# Designing a minibinder against a Corynebacterium cation transport protein

The target was a cation transport protein from Corynebacterium, possibly a single domain of it.

Target sequence: MTKNYQVKGIETREDAERVESELAQIPGFQGAEVSVESGHLTVDGHAISDEHVRDAVETAGFSLLDE

Starting binder sequence: SNSARYIFQAGDYVAVLAGVPKELAAFIREVLEDAVEEGDTEEEIRAFIERDTAEYIRYYGLSTSGLRVLVMAADGEEEDVSEAIRELVKAASQ

Computed backbone of the complex, before any changes:
């Protein structure tokens, strides 16, 4: 499955890579991509939890937009 | 509680779980349902259950003691993936 999110505060490719690295630890994770231009985040996997994604993004130093 | 036994069906597959907490059982159910919906093959479904379960166990620091996970296909063939899960958890904890 693919889940979509919006990440606040991404300014560089390095920022995006930190988010992607944290997401790689989520149970069921298969892949992710963060767009530096738009802040759009896609997460591919099985049984992906919104709470796990939020926690990973926050651990990387950023936040999800709630809307 | 790890004392409960769970049985899930999705498409042509049945998963039978024991020695797992309720939350892990729900996770494994969703993995099975997602993989079946995506049209994954029997071999792929088994591999995803093994890997994703091990990742969940590592993420929450759960014990694999007493864990049993069986995956049965429609043709009646049963695959016990419990040891594969334990081996993956062990490898990830290096």

Every structure and outcome here came from computation, so the effects are plausible predictions that no experiment has checked.

## Trial 1: A35→L and E55→K

We began with the starting design as our reference. Binder A35, in helix 1, grazed target H46, while binder E55, in helix 2, hydrogen-bonded to the backbone of target G28. Substituting leucine and lysine ranked far worse, and the model could not place the binder reliably. Leucine may have crowded the histidine, or the charge reversal may have been unwelcome; the pair left the cause open.

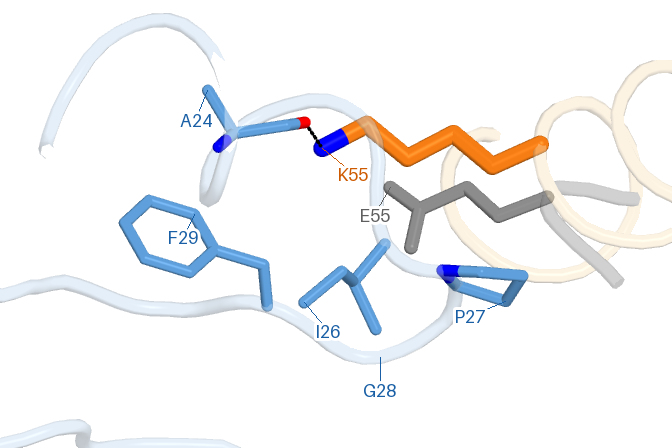
E55→K near target P27, G28 and F29, with the old side chain gray, the new one orange and target residues blue. The close-ups each come from a single predicted structure, whose polar contacts are dashed; only those that persist from model to model count as bonds in the text.

## Trial 2: Y60→Q

In helix 2, binder Y60 both leaned against target H52 and hydrogen-bonded to it. The predicted effect of glutamine was strongly negative, with no dependable binding arrangement. Glutamine can also form hydrogen bonds, so the tyrosine's ring or reach probably mattered.

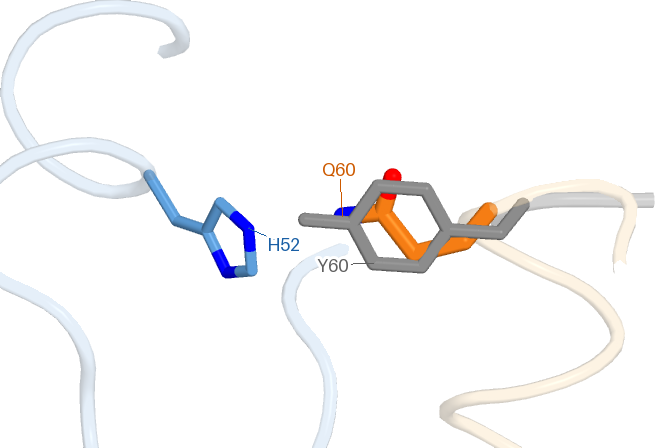
Y60→Q beside target H52.

## Trial 3: V31→L

Binder V31, in helix 1, rested on target H46. Leucine here made a much poorer predicted binder, whose position on the target was uncertain. Both side chains are hydrophobic, which suggested a problem of shape: the longer leucine may not have fitted against the histidine.

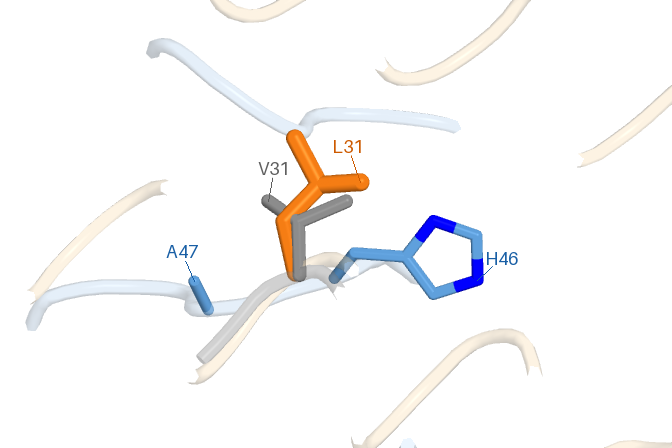
V31→L with target H46 and A47.

## Trial 4: A35→D and E38→L

Binder A35 lay at the edge of target H46, and nearby E38 hydrogen-bonded to that histidine and the backbone of target M1. Together, these substitutions were predicted to be severely damaging. No convincing complex emerged. Leucine's side chain cannot make the glutamate's hydrogen bonds, a plausible cause, although the new aspartate could also have contributed.

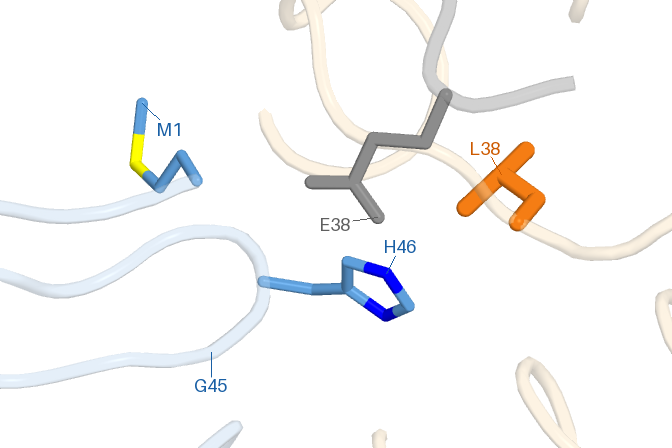
E38→L, overlaid on the reference pose, with target M1, G45 and H46.

## Trial 5: F27→K and Y60→Q

Binder F27, in helix 1, covered target P27 and A47, while Y60 engaged target H52. Predicted binding fell sharply, and the placement became unreliable. Lysine seemed a poor match for that nonpolar patch, but Y60→Q alone had already done similar harm, so we could not judge F27→K separately.

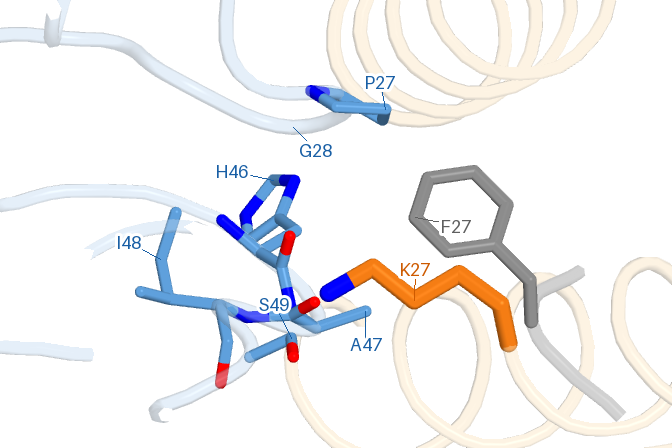
F27→K, overlaid on the reference pose, near target P27, G28 and A47.

## Trial 6: F48→R and R51→V

Along helix 2, binder F48 lay against target Q30 and H46, and R51 brushed target F29 and Q30. The variant ranked far below the reference, without a trustworthy pose. Trading an aromatic ring for a positive charge beside the histidine may have been costly, though the valine's share was unknown.

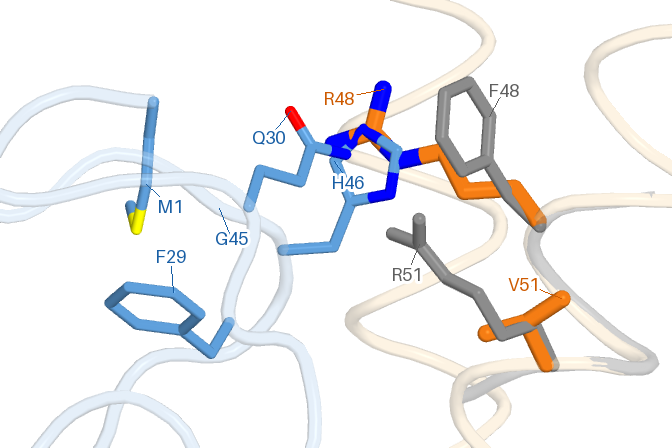
F48→R and R51→V, overlaid on the reference pose, near target F29, Q30 and H46.

## Trial 7: E30→D and D52→E

Binder E30 touched target A47, while binder D52 sat against target G28 and hydrogen-bonded to H46. Swapping these acids had a large negative predicted effect and left the binding geometry unresolved. Charge was preserved, so side-chain length probably mattered at one or both positions.

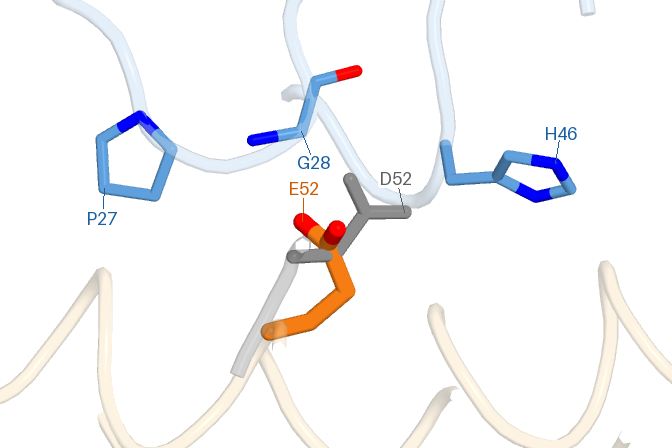
D52→E with target P27, G28 and H46.

## Trial 8: I28→V and E55→S

Binder I28, in helix 1, had no consistent target contact, and E55 hydrogen-bonded to the backbone of target G28. This pair was predicted to be advantageous and became the new reference.

V28 likewise made no lasting contact, and S55 kept the bond to target G28. Binder R58 lost its hydrogen bond to the backbone of target Q25, which therefore seemed dispensable. A small, neutral serine may have suited the target loop better, or valine may have adjusted the binder's own packing. Neither was tried alone.

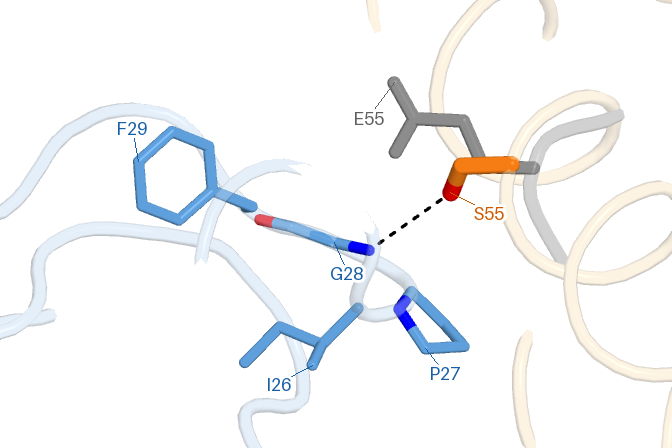
E55→S beside target I26, P27, G28 and F29.

## Trial 9: R5→L and Y56→F

Binder R5, in a loop, made no regular contact with the target, whereas Y56, in helix 2, lay against target P27. The result was a poorer predicted binder, so we kept the reference.

F56 still met the proline, and L5 stayed off the interface. Contact with target Q30 passed from binder F48 to R51. These changes did not clearly explain the decline, which could have come from losing either the tyrosine hydroxyl or the arginine.

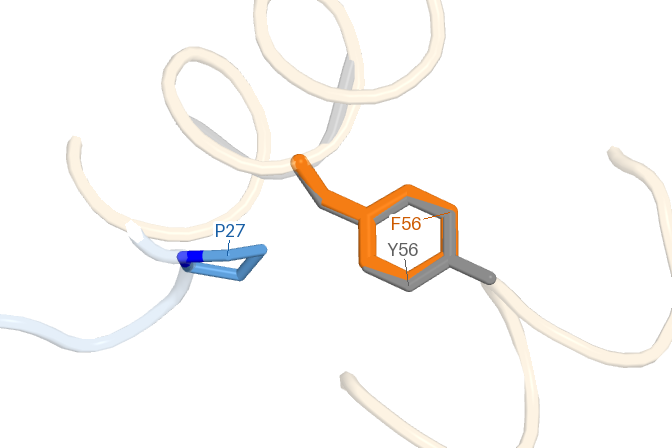
Y56→F beside target P27.

## Trial 10: K90→R

Binder K90, in helix 3, did not engage the target. With arginine, predicted binding was essentially unchanged, and the reference stood. The new side chain kept the positive charge and also stayed off the interface, which probably explained the tolerance.

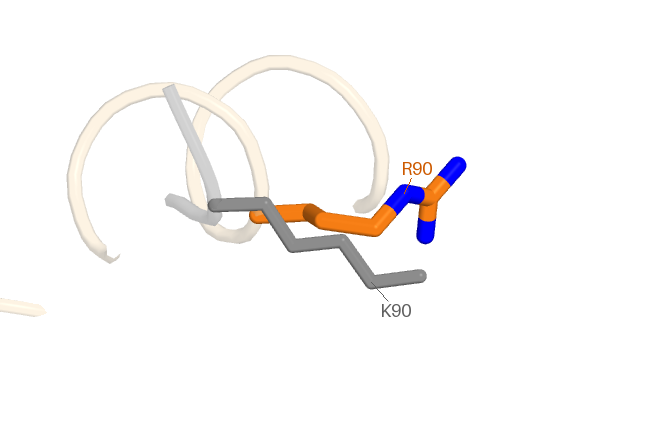
K90→R, with no target residue near enough to show.

## Trial 11: D40→S

Binder D40, in the loop between helices 1 and 2, only skimmed target H46. Serine improved predicted binding, and we carried it forward into the reference.

S40 had no steady contact with the target, and binder F48 no longer touched target Q30, so the contacts offered no explanation for the gain. Perhaps serine suited the loop better, or removing a negative charge helped against an acidic target.

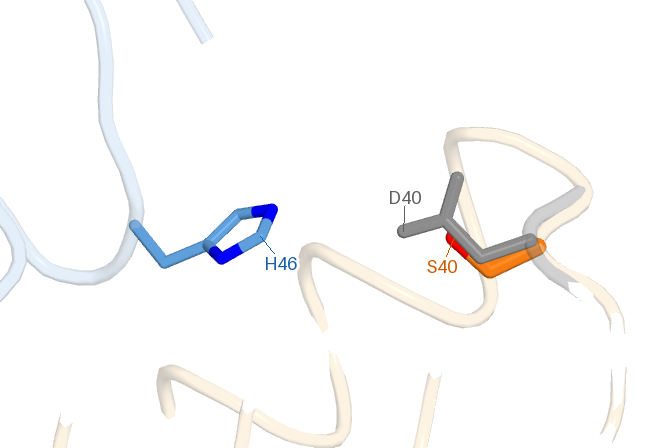
D40→S near target H46.

## Trial 12: S3→N and E42→P

Neither binder S3, in a loop, nor E42, in helix 2, held a target contact. The substitutions were predicted to be tolerated, ranking about level with the reference, and were not kept. Both new residues remained off the interface. Binder R51 gained a hydrogen bond to target H46, but the extra bond brought no evident benefit.

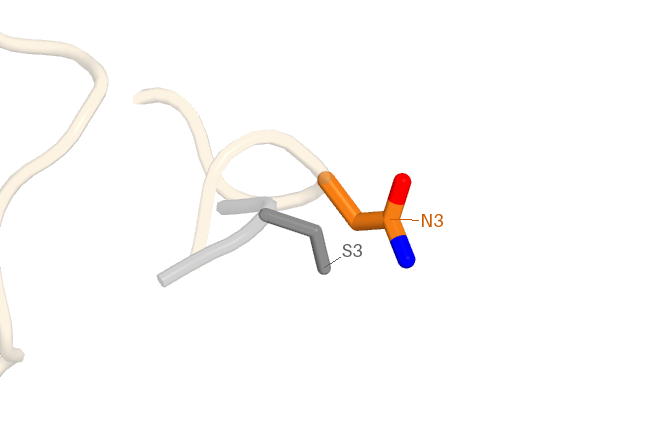
S3→N, with no target residue close enough to draw.

## Trial 13: F27→L and Y60→I

In the reference, binder F27 spanned target P27, G28 and A47, and Y60 still paired with target H52. Replacing both rings with aliphatic side chains ranked far worse, leaving no credible pose. Hydrophobicity alone was apparently insufficient at one or both sites. Isoleucine also lacked the tyrosine's hydroxyl, but we could not divide the blame.

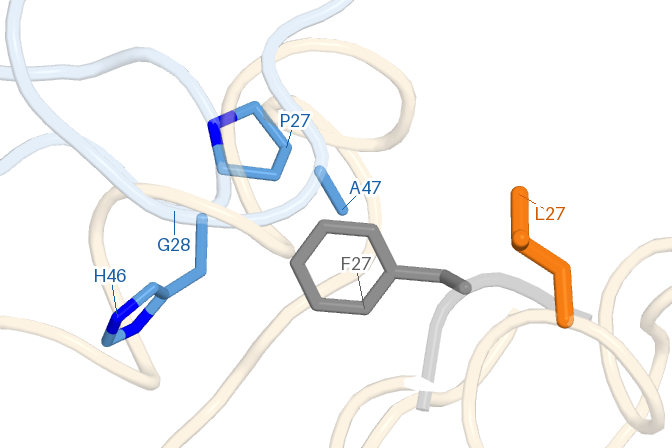
F27→L, overlaid on the reference pose, near target P27, G28 and A47.

## Trial 14: D52→N

Binder D52 nestled against target G28 and hydrogen-bonded to H46. Asparagine was predicted to be highly damaging, and the model no longer docked the binder with confidence. The two side chains are nearly the same size, so the histidine probably needed a charged acceptor. Glutamate had kept that charge in trial 7, so the right length may have been necessary too, although that trial included another substitution.

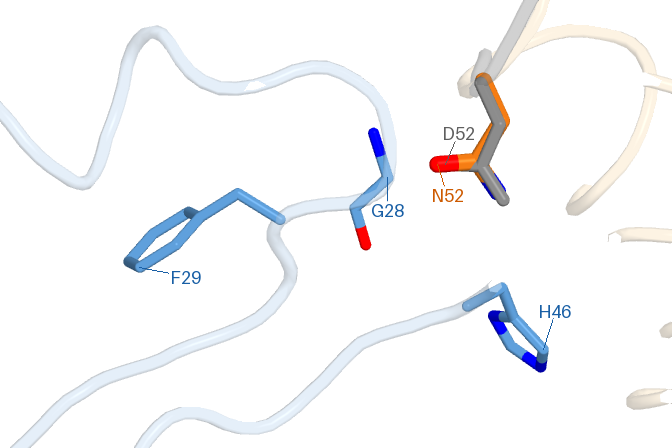
D52→N with target G28, F29 and H46.

## Trial 15: L67→A

Binder L67 sat in a loop with no persistent target contact. The predicted effect of alanine was neutral, and we retained leucine. A67 did not engage the target either, suggesting that the interface did not depend on bulk here.

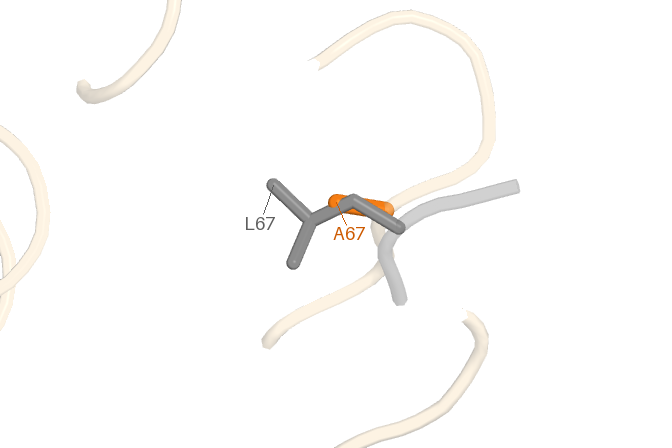
L67→A, with no target residue within drawing distance.

## Trial 16: K22→E and M72→Q

Binder K22, in helix 1, and M72, in strand 3, were both outside the interface. This variant ranked about the same as the reference and was not adopted. Neither new residue settled against the target, which may be why a charge reversal and a more polar side chain mattered so little.

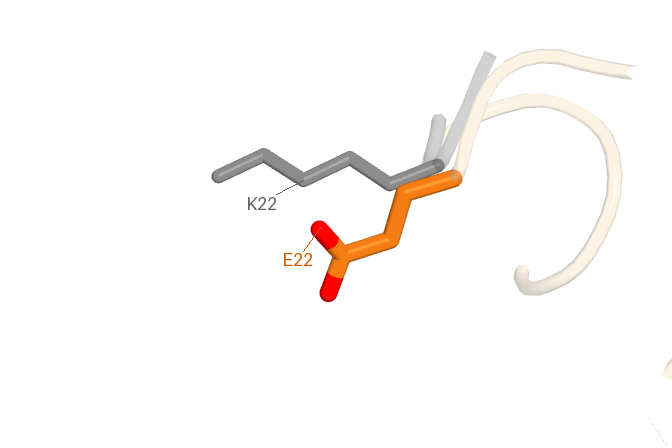
K22→E, with no target residue nearby to display.

## What the predictions favored

The best design was the reference from trial 11, carrying I28→V, D40→S and E55→S. It was a far better predicted binder than the starting design, with a confidently modelled interface.

Final binder sequence: SNSARYIFQAGDYVAVLAGVPKELAAFVREVLEDAVEEGSTEEEIRAFIERDTASYIRYYGLSTSGLRVLVMAADGEEEDVSEAIRELVKAASQ

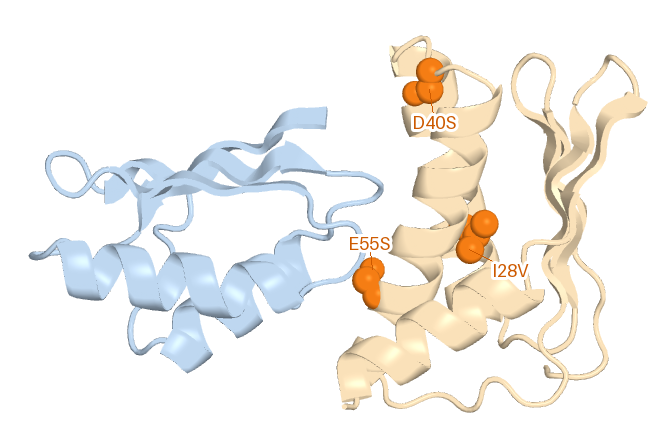
The final complex, with the target pale blue, the binder pale orange and side chains that differ from the start as orange spheres.

The predictions favored surrounding target H46 with a compact hydrophobic V31, an aromatic F48 and the acids D34, E38 and D52. Binder D34 and E38 also hydrogen-bonded to the target backbone, at A47 and M1 respectively, while E30 rested on target A47.

Around target P27, the favored binder kept the aromatic rings of F27, Y56 and Y59, with a small polar S55 bonding to the backbone of target G28. Binder Y59 and Y60 lay against target H52, with Y60 adding a hydrogen bond. At the margin, neutral serine was preferred to aspartate at binder position 40.

The clearest things to avoid in the binder were lengthening V31, neutralizing D52 and replacing Y60 with glutamine, each very damaging by itself in the predictions. Paired substitutions suggested, less firmly, keeping A35 small, E38 able to hydrogen-bond, and F27 and F48 aromatic. Overall, the predictions favored preserving the close fit around the target's two histidines and its P27 loop.